# Interface mutations in a minibinder against a Verrucomicrobium NTF2 family protein

The target is a nuclear transport factor 2 (NTF2) family protein from Verrucomicrobium, and the sequence used may represent a single domain of it.

Target sequence: MNATACEAPRPLPAHSPAELLANKYVAAMNSQNPDAVARCFDPDALVEDEHRRHTGTIQIHAWISEAFEKYHPMLDVRELTGGDGRITITGLVSGSFDGSPVMLQHQMEHDGWLITHLAIHPAE

The starting design is a helical minibinder of 64 residues: MARRRNNRYLSPEGEEELREAAKSEEGLEALWRKQLERLARGEIEPDEFKLFFKAHDAAMEALQ

Computed backbone of the complex, before any changes:
């Protein structure tokens, strides 16, 4: 009995704030610009990637700078879903790493303008 | 003892620096990098950086 309390992920509405934020993040990632990526995040945001936690602008900038240097990742978005302050970007990530390309889920929480939490997982 | 300042606004110097940078996207991008470097070196406090971040974001939005 929870038809209104539990929502399955749905495609993001076109031109919604959530879709715009997701597209901004993807463009920043694919530009290999760590400043642009860091600006997508709230100054106190948390990123969880590869079992490591990065909190705040300095650590998030360092995280993505290192990822760009090591892996040169490119994100090919296959699905954008979300609702209730959440975005899931499912996409094929290619780069300079064993097992490339890999399908990853980028699970985000946001406040309508900035990402407040990002967790990256394999899309199994 | 000493009371912590409640800075809700950028300093006059910070506002002037942002106003000059806001003349172009390139200027705003350069200033953002400079402020991040200042934060990393401890030359500005986290609360000061957050005030700057908000003002910078508004300035970037205004250029569009």
């Amino acid at each position: 009995m929870n038809a209104t309390a539990c929502e399955a992920p749905r495609p993001l509405p076109a031109h919604s704030p959530a879709e715009l934020l997701a597209n901004k993040y993807v463009a920043a990632m694919n530009s290999q610009n760590p400043d642009a990526v860091a600006r997508c995040f709230d100054p106190d945001a948390l990123v969880e990637d590869e079992h490591r936690r990065h909190t705040g602008t300095i650590q998030i900038h360092a995280w993505i700078s290192e990822a760009f240097e090591k892996y040169h990742p490119m994100l090919d978005v296959r699905e954008l879903t979300g609702g209730d302050g959440r975005i899931t970007i499912t996409g094929l990530v290619s780069g300079s790493f064993d097992g490339s390309p890999v399908m990853l889920q980028h699970q985000m929480e946001h406040d309508g303008w900035l990402i407040t939490h990002l967790a990256i997982h394999p899309a199994e | 003892m000493a009371r912590r300042r409640n800075n809700r606004y950028l300093s006059p110097e910070g506002e002037e620096e942002l106003r000059e940078a806001a003349k172009s996207e390139e200027g705003l991008e350069a200033l953002w990098r400079k402020q991040l470097e200042r934060l990393a070196r401890g030359e500005i406090e986290p609360d000061e950086f957050k005030l700057f971040f908000k003002a910078h974001d508004a300035a970037m939005e205004a250029l569009q």

The site combines helical target residues, including D35, A38, R39, T57, I58 and H61, with loop residues around P43 and L114. At the start, the binder presents W32, R33, L36 and L39 from helix 2, and F49, K50 and F53 from helix 3. All structures and binding changes described here are computed predictions, not experimental observations.

Mutations are made in the binder, and each trial is compared with the parent sequence, the best design up to that point.

## The nonpolar faces of helices 2 and 3

Trial 1 combines L39->N and F53->P. In the parent sequence, L39 rests against target I58, and F53 lies against target R39, P43 and L114. The pair is predicted to be severely damaging. The variant cannot be placed reliably on the target, plausibly because proline disrupts helix 3 while asparagine removes a nonpolar contact.

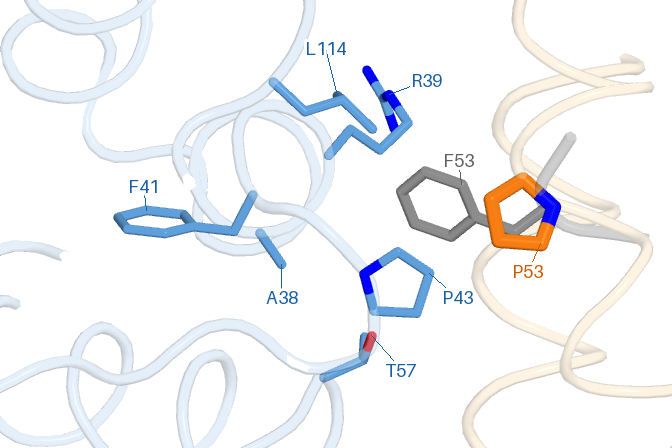
F53->P laid onto the parent pose near target R39, P43 and L114, with the old side chain gray, the new one orange and target residues blue. Here and below, any dashes link polar atoms that lie close in one sampled model; some don't hold up in repeat predictions, and the text doesn't count them.

Trial 2 makes F49->N, at a residue touching target T57, and F53->Y, at the ring beside target P43. This variant comes out far behind in the prediction, with no dependable binding arrangement. Asparagine gives up hydrophobic surface and tyrosine adds a hydroxyl that must be accommodated, so either could be responsible.

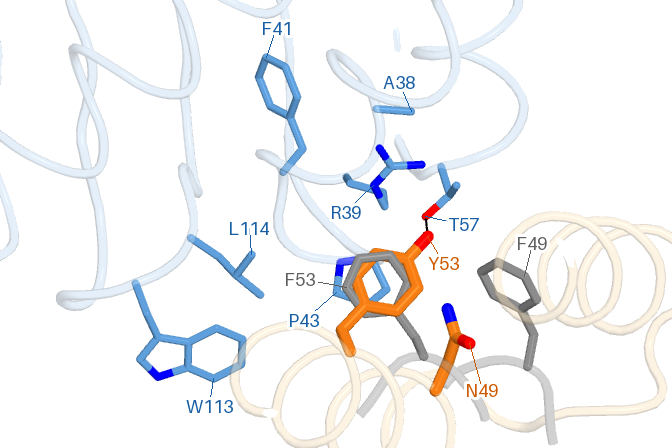
F53->Y and F49->N, with target R39, P43, T57 and L114.

Trial 3 introduces L36->F and A58->R. L36 contacts target T57, I58 and H61, whereas A58 has no consistent partner. The mutations are predicted to strengthen binding greatly, and both enter the parent sequence. F36 meets the same target residues as leucine did, and R58 makes no lasting contact. The broader ring may cover this patch more fully, but the contacts do not establish which mutation matters.

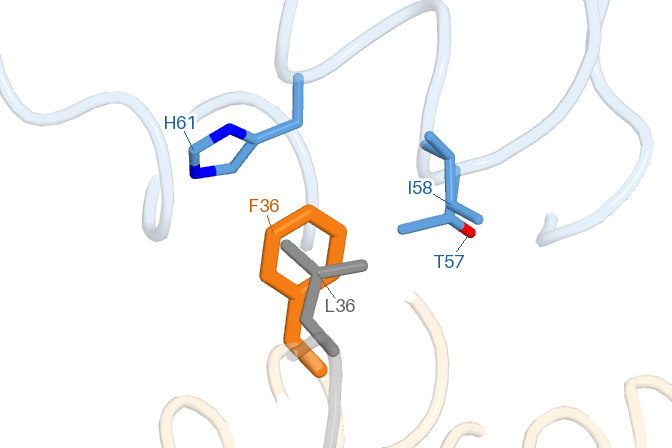
L36->F beside target T57, I58 and H61.

In trial 4, L39->M and F49->L alter the residues touching target I58 and T57, respectively. The combination is computed to be strongly unfavorable and is dropped. M39 reaches both target T57 and I58, while L49 shifts to target P43. Binder K50 gains a salt bridge to target D42, but W32 loses target H61 and F53 loses target R39. Even conservative hydrophobic exchanges appear able to change how the helices sit.

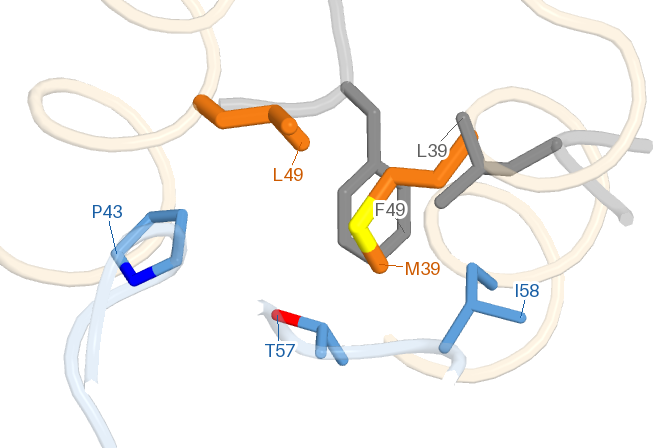
L39->M and F49->L, with target P43, T57 and I58.

Trial 5 pairs F49->L, again at the contact with target T57, with E61->L, at a residue that grazes target W113. It is predicted to weaken binding, so the parent sequence stands. L49 touches target P43 and T57, and L61 has no stable partner. Binder K50 trades its salt bridge from target D44 to D42, and target T57 gains binder L39 but loses W32. Both trials with L49 show rearranged neighbors, suggesting that phenylalanine helps seat the binder.

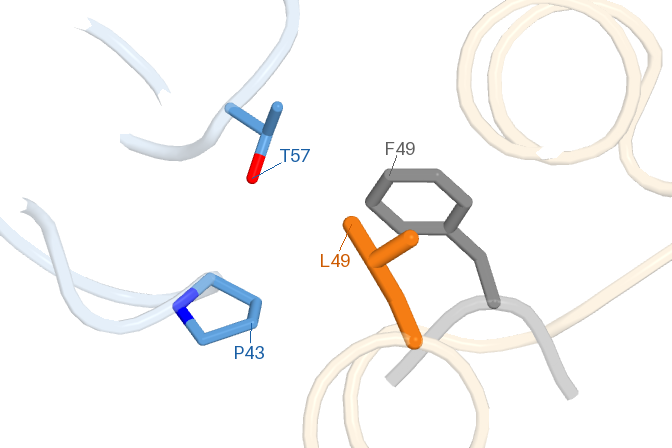
F49->L beside target P43 and T57.

Trial 6 tests F36->H and K50->W. F36 covers target T57, I58 and H61, and K50 lies along target P43 and D44, forming a salt bridge with the latter. The variant falls far behind in the prediction, and its position on the target is uncertain. A more polar ring at 36 and a bulky, uncharged residue at 50 are both plausible causes.

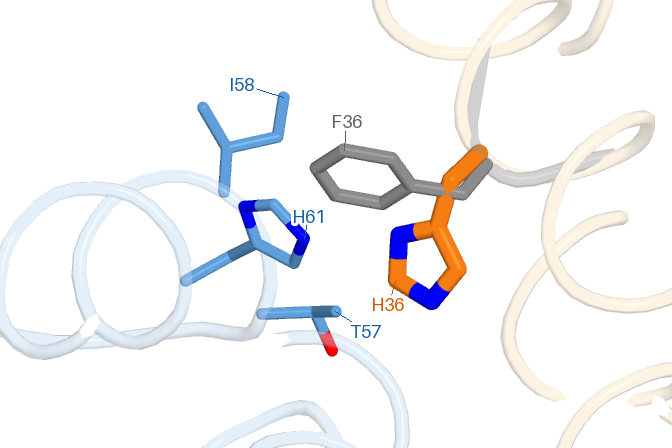
F36->H laid onto the parent pose, with target T57, I58 and H61.

## Contacts around the target loop at P43

Trial 7 makes F53->R, at the ring against target R39, P43 and L114, and E61->N, at the fringe of target W113. These mutations are predicted to be tolerated, with no clear gain, and are not retained. R53 keeps target P43 and hydrogen-bonds to the backbone of target R39 and F41, while N61 stays peripheral. Binder E29 gains a salt bridge to target R39 as D57 loses its own to target K24. Arginine's long stem and polar tip may together compensate for the ring.

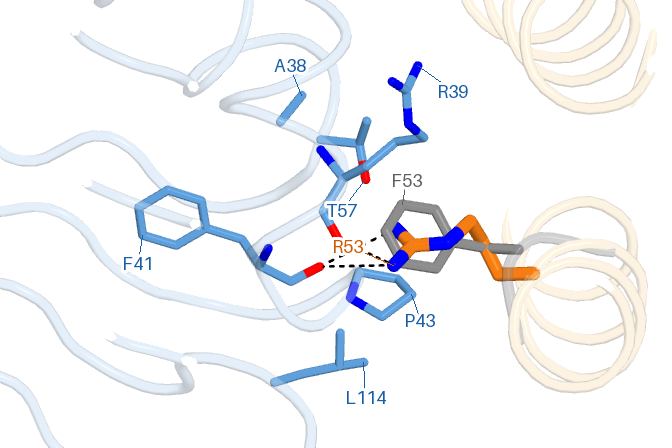
F53->R, with target R39, F41, P43 and L114.

Trial 8 combines A40->G, where alanine only brushes target I58, with F53->Y beside target R39, P43 and L114. Binding is predicted to weaken sharply. G40 remains marginal, and Y53 hydrogen-bonds to the backbone of target A38, R39 and F41, keeping P43 but losing L114. These bonds may not repay the cost of removing water from the hydroxyl, or glycine may destabilize helix 2.

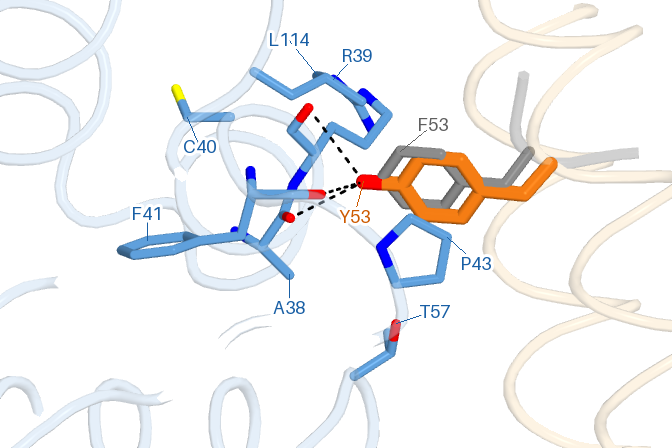
F53->Y, with target A38, R39, F41 and P43.

In trial 9, L39->F changes the contact with target I58, and K50->D replaces the lysine paired with target D44. The result is computed to be highly unfavorable. F39 still meets target I58, but D50 has no salt bridge and scarcely reaches target P43. Placing a negative charge near target D42 and D44 probably causes repulsion, although a cost from the larger F39 cannot be excluded.

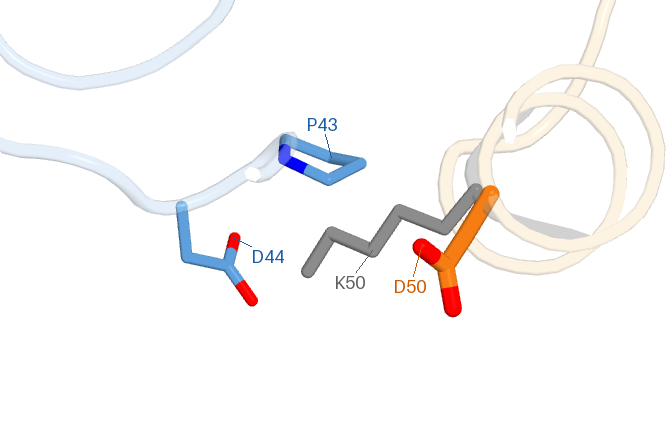
K50->D beside target P43 and D44.

Trial 10 applies F36->L at the patch formed by target T57, I58 and H61, and F53->H at that formed by target R39, P43 and L114. The prediction puts it far behind the parent sequence. L36 loses target T57, and H53 loses target L114 while hydrogen-bonding to the backbone of target R39. Reducing nonpolar coverage on both helices at once may be the difficulty.

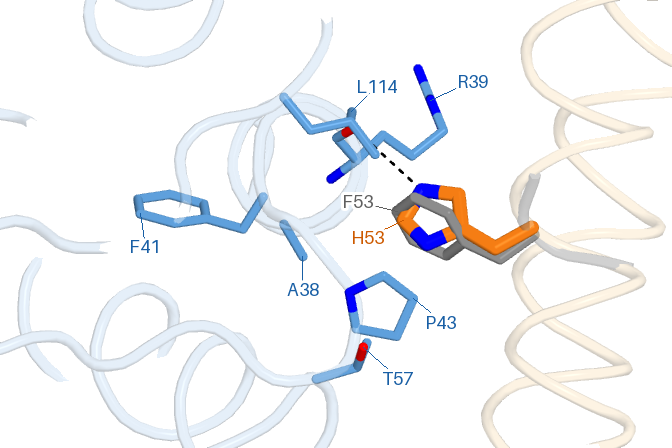
F53->H, with target R39, P43 and L114.

## Helix 3 and target R39, W113 and L114

Trial 11 introduces H56->I and D57->N. H56 makes only glancing contact with target R39, and D57 forms a salt bridge with target K24. The pair is predicted to be advantageous and is carried forward. I56 has no persistent target contact, whereas N57 hydrogen-bonds to the backbone of target R39 and leans on W113. Binder K54 and R58 now also meet target W113, and M60 meets target R39. Unlike aspartate, asparagine can donate a side-chain hydrogen bond, which may help helix 3 settle, though I56 could contribute indirectly.

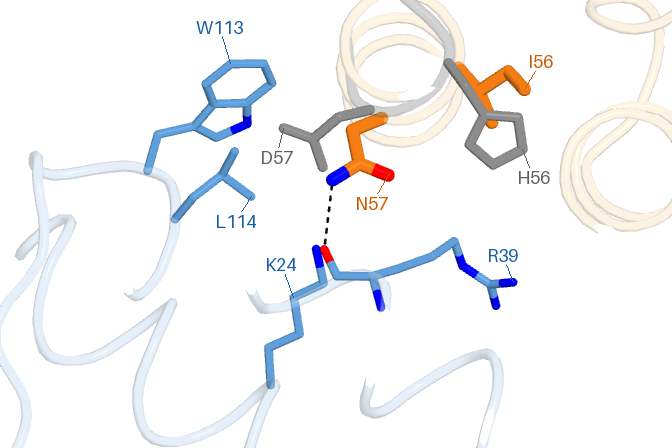
D57->N and H56->I, with target K24, R39, W113 and L114.

Trial 12 makes F36->M and F53->M, replacing the rings that face target T57, I58 and H61 and target R39, P43 and L114, respectively. It is predicted to be very damaging. M36 no longer reaches target T57, nor M53 target L114. Binder F49 picks up target P43, but K54, N57 and E61 lose interactions with target W113. Flexible methionines may hold the helices in position less well than flat rings.

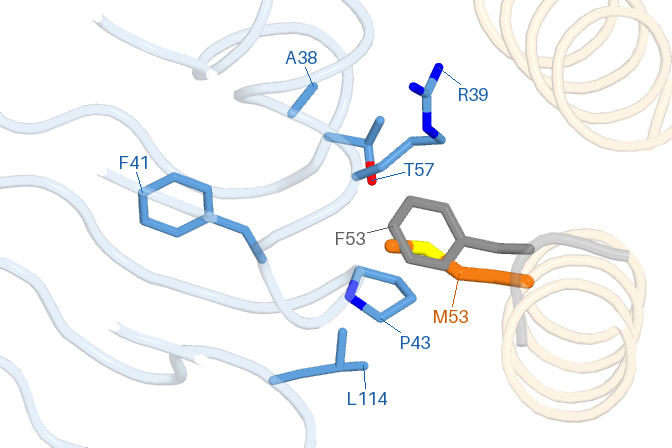
F53->M, with target R39, P43 and L114.

Trial 13 pairs F53->M, at the same ring beside target L114, with K54->P. K54 forms a salt bridge with target D42 and lies against P43 and W113. A large loss of binding is predicted. M53 keeps target R39 and P43, but P54 makes no sustained contact. Binder N57 and E61 lose interactions with target W113 and W32 loses target T57, although E29 gains a salt bridge to target R39. Proline probably distorts helix 3 as well as removing the lysine's contacts.

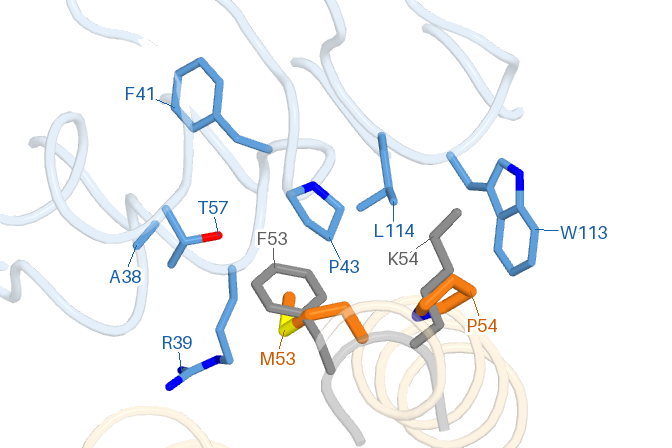
F53->M and K54->P, with target R39, P43, W113 and L114.

Trial 14 tests F53->H and K54->Y, replacing the ring against target R39, P43 and L114 and the lysine paired with target D42. The variant comes out ahead in the prediction and becomes the parent sequence. H53 retains target R39 and P43 and hydrogen-bonds to the backbone of F41. Y54 hydrogen-bonds to target D42 and covers P43 and L114, while binder N57 gains a hydrogen bond to target K24. Tyrosine thus takes over the L114 contact, which may explain why H53 fares differently here than in trial 10, although other positions also differ.

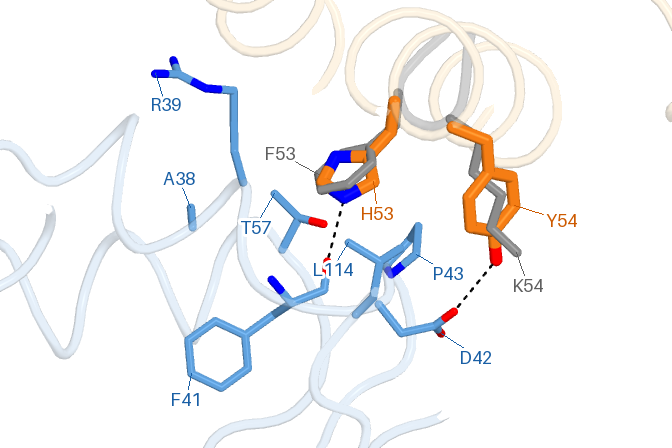
F53->H and K54->Y, with target R39, F41, D42, P43 and L114.

## Helix 2 and the rim near target W113

Trial 15 combines F36->L, over target T57, I58 and H61, with R58->E, at a residue resting on target W113. Predicted binding is essentially unchanged, and the parent sequence is kept. L36 preserves the ring's partners, and E58 only skims target W113. Neither residue introduced in trial 3 seems essential in this background, perhaps because helix 3 now provides more support.

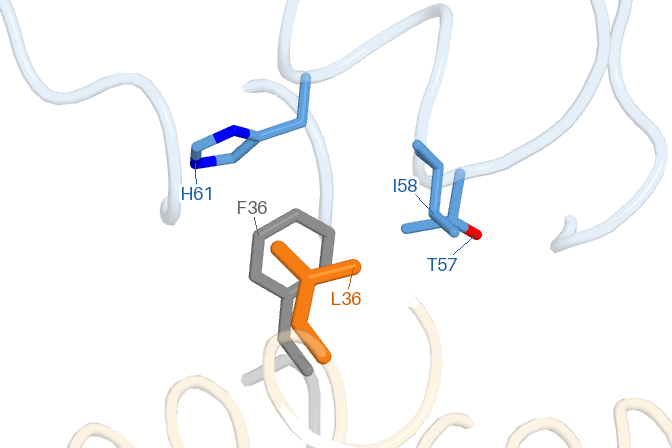
F36->L beside target T57, I58 and H61.

Trial 16 makes R58->H and E61->D, where R58 lies against target W113 and E61 just reaches it. The pair is computed to be neutral and is not adopted. H58 has little contact with target W113, whereas D61 hydrogen-bonds to it. The changes may offset each other, or both may matter little.

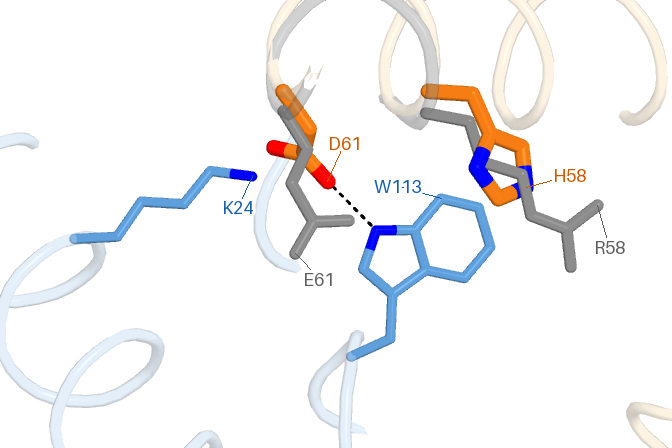
E61->D and R58->H, with target K24 and W113.

In trial 17, E16->A alters a helix 1 residue with no regular target contact, and E61->R alters the light contact with target W113. The variant comes out about level in the prediction and is set aside. A16 remains uninvolved, and R61 lies against target W113. Extra contact at this probably exposed edge appears to add little.

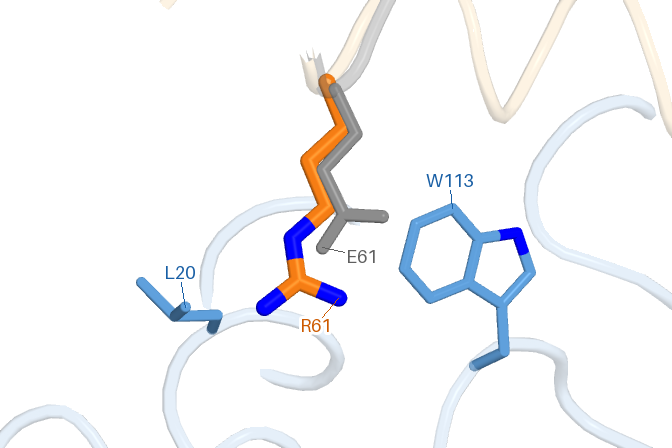
E61->R beside target L20 and W113.

Trial 18 introduces R33->L and F36->D. R33 forms a salt bridge with target D35, and F36 covers target T57, I58 and H61. The mutations are predicted to weaken binding drastically, and no well-defined complex emerges. Loss of the ion pair and placement of a carboxylate against nonpolar target I58 could each be costly.

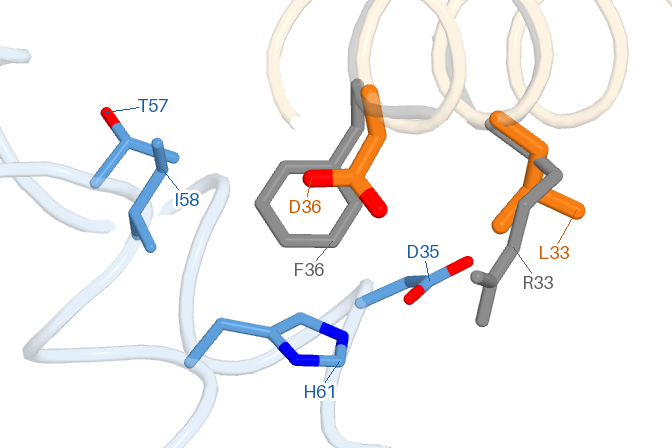
F36->D and R33->L laid onto the parent pose, with target D35, T57, I58 and H61.

Trial 19 tests R33->K, at the salt bridge to target D35, with E61->D, at the edge of target W113. The pair is predicted to be tolerated without advantage, leaving the parent sequence in place. K33 preserves the salt bridge, and D61 hydrogen-bonds to target W113. Either positively charged side chain seems adequate at position 33.

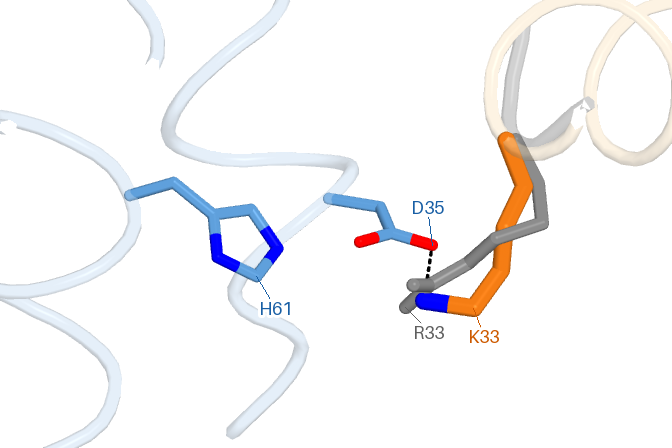
R33->K beside target D35 and H61.

## The interface as a whole

The best design is that of trial 14, which carries L36->F, F53->H, K54->Y, H56->I, D57->N and A58->R. It comes out far ahead of the starting design in the prediction, and its interface is modelled with confidence.

Final sequence: MARRRNNRYLSPEGEEELREAAKSEEGLEALWRKQFERLARGEIEPDEFKLFHYAINRAMEALQ

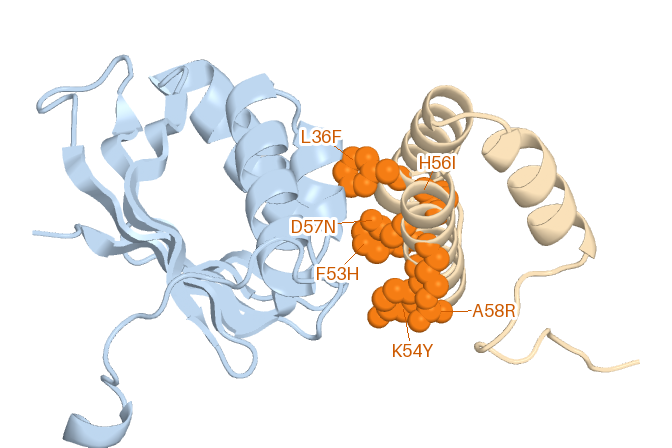
The final complex, with the target pale blue, the binder pale orange and side chains that differ from the start as orange spheres.

On binder helix 2, the predictions favor a hydrophobic face over target T57, I58 and H61. It comprises W32, which is never varied, L39, and phenylalanine at 36, where leucine also serves in the final background. A positive residue at 33 complements target D35, and binder E29 pairs with target R39.

On helix 3, they favor keeping F49 against target T57 and K50 beside the acidic target loop. Position 53 suits a side chain that lies on target P43 and either covers L114, as phenylalanine does, or bonds to the target backbone, as arginine and histidine do, though such bonds alone are no guarantee. The preferred combination is H53 with Y54, which covers target L114, supported by N57 near target K24 and R39 and accompanied by I56. Binder positions 58 and 61 accept varied polar or charged residues.

The predictions argue against proline in helix 3, acidic residues at 36 or 50, smaller residues at 49, tyrosine or methionine at 53, and thinning the nonpolar contacts of both helices together. Because every trial pairs two mutations, these preferences are inferences from combinations.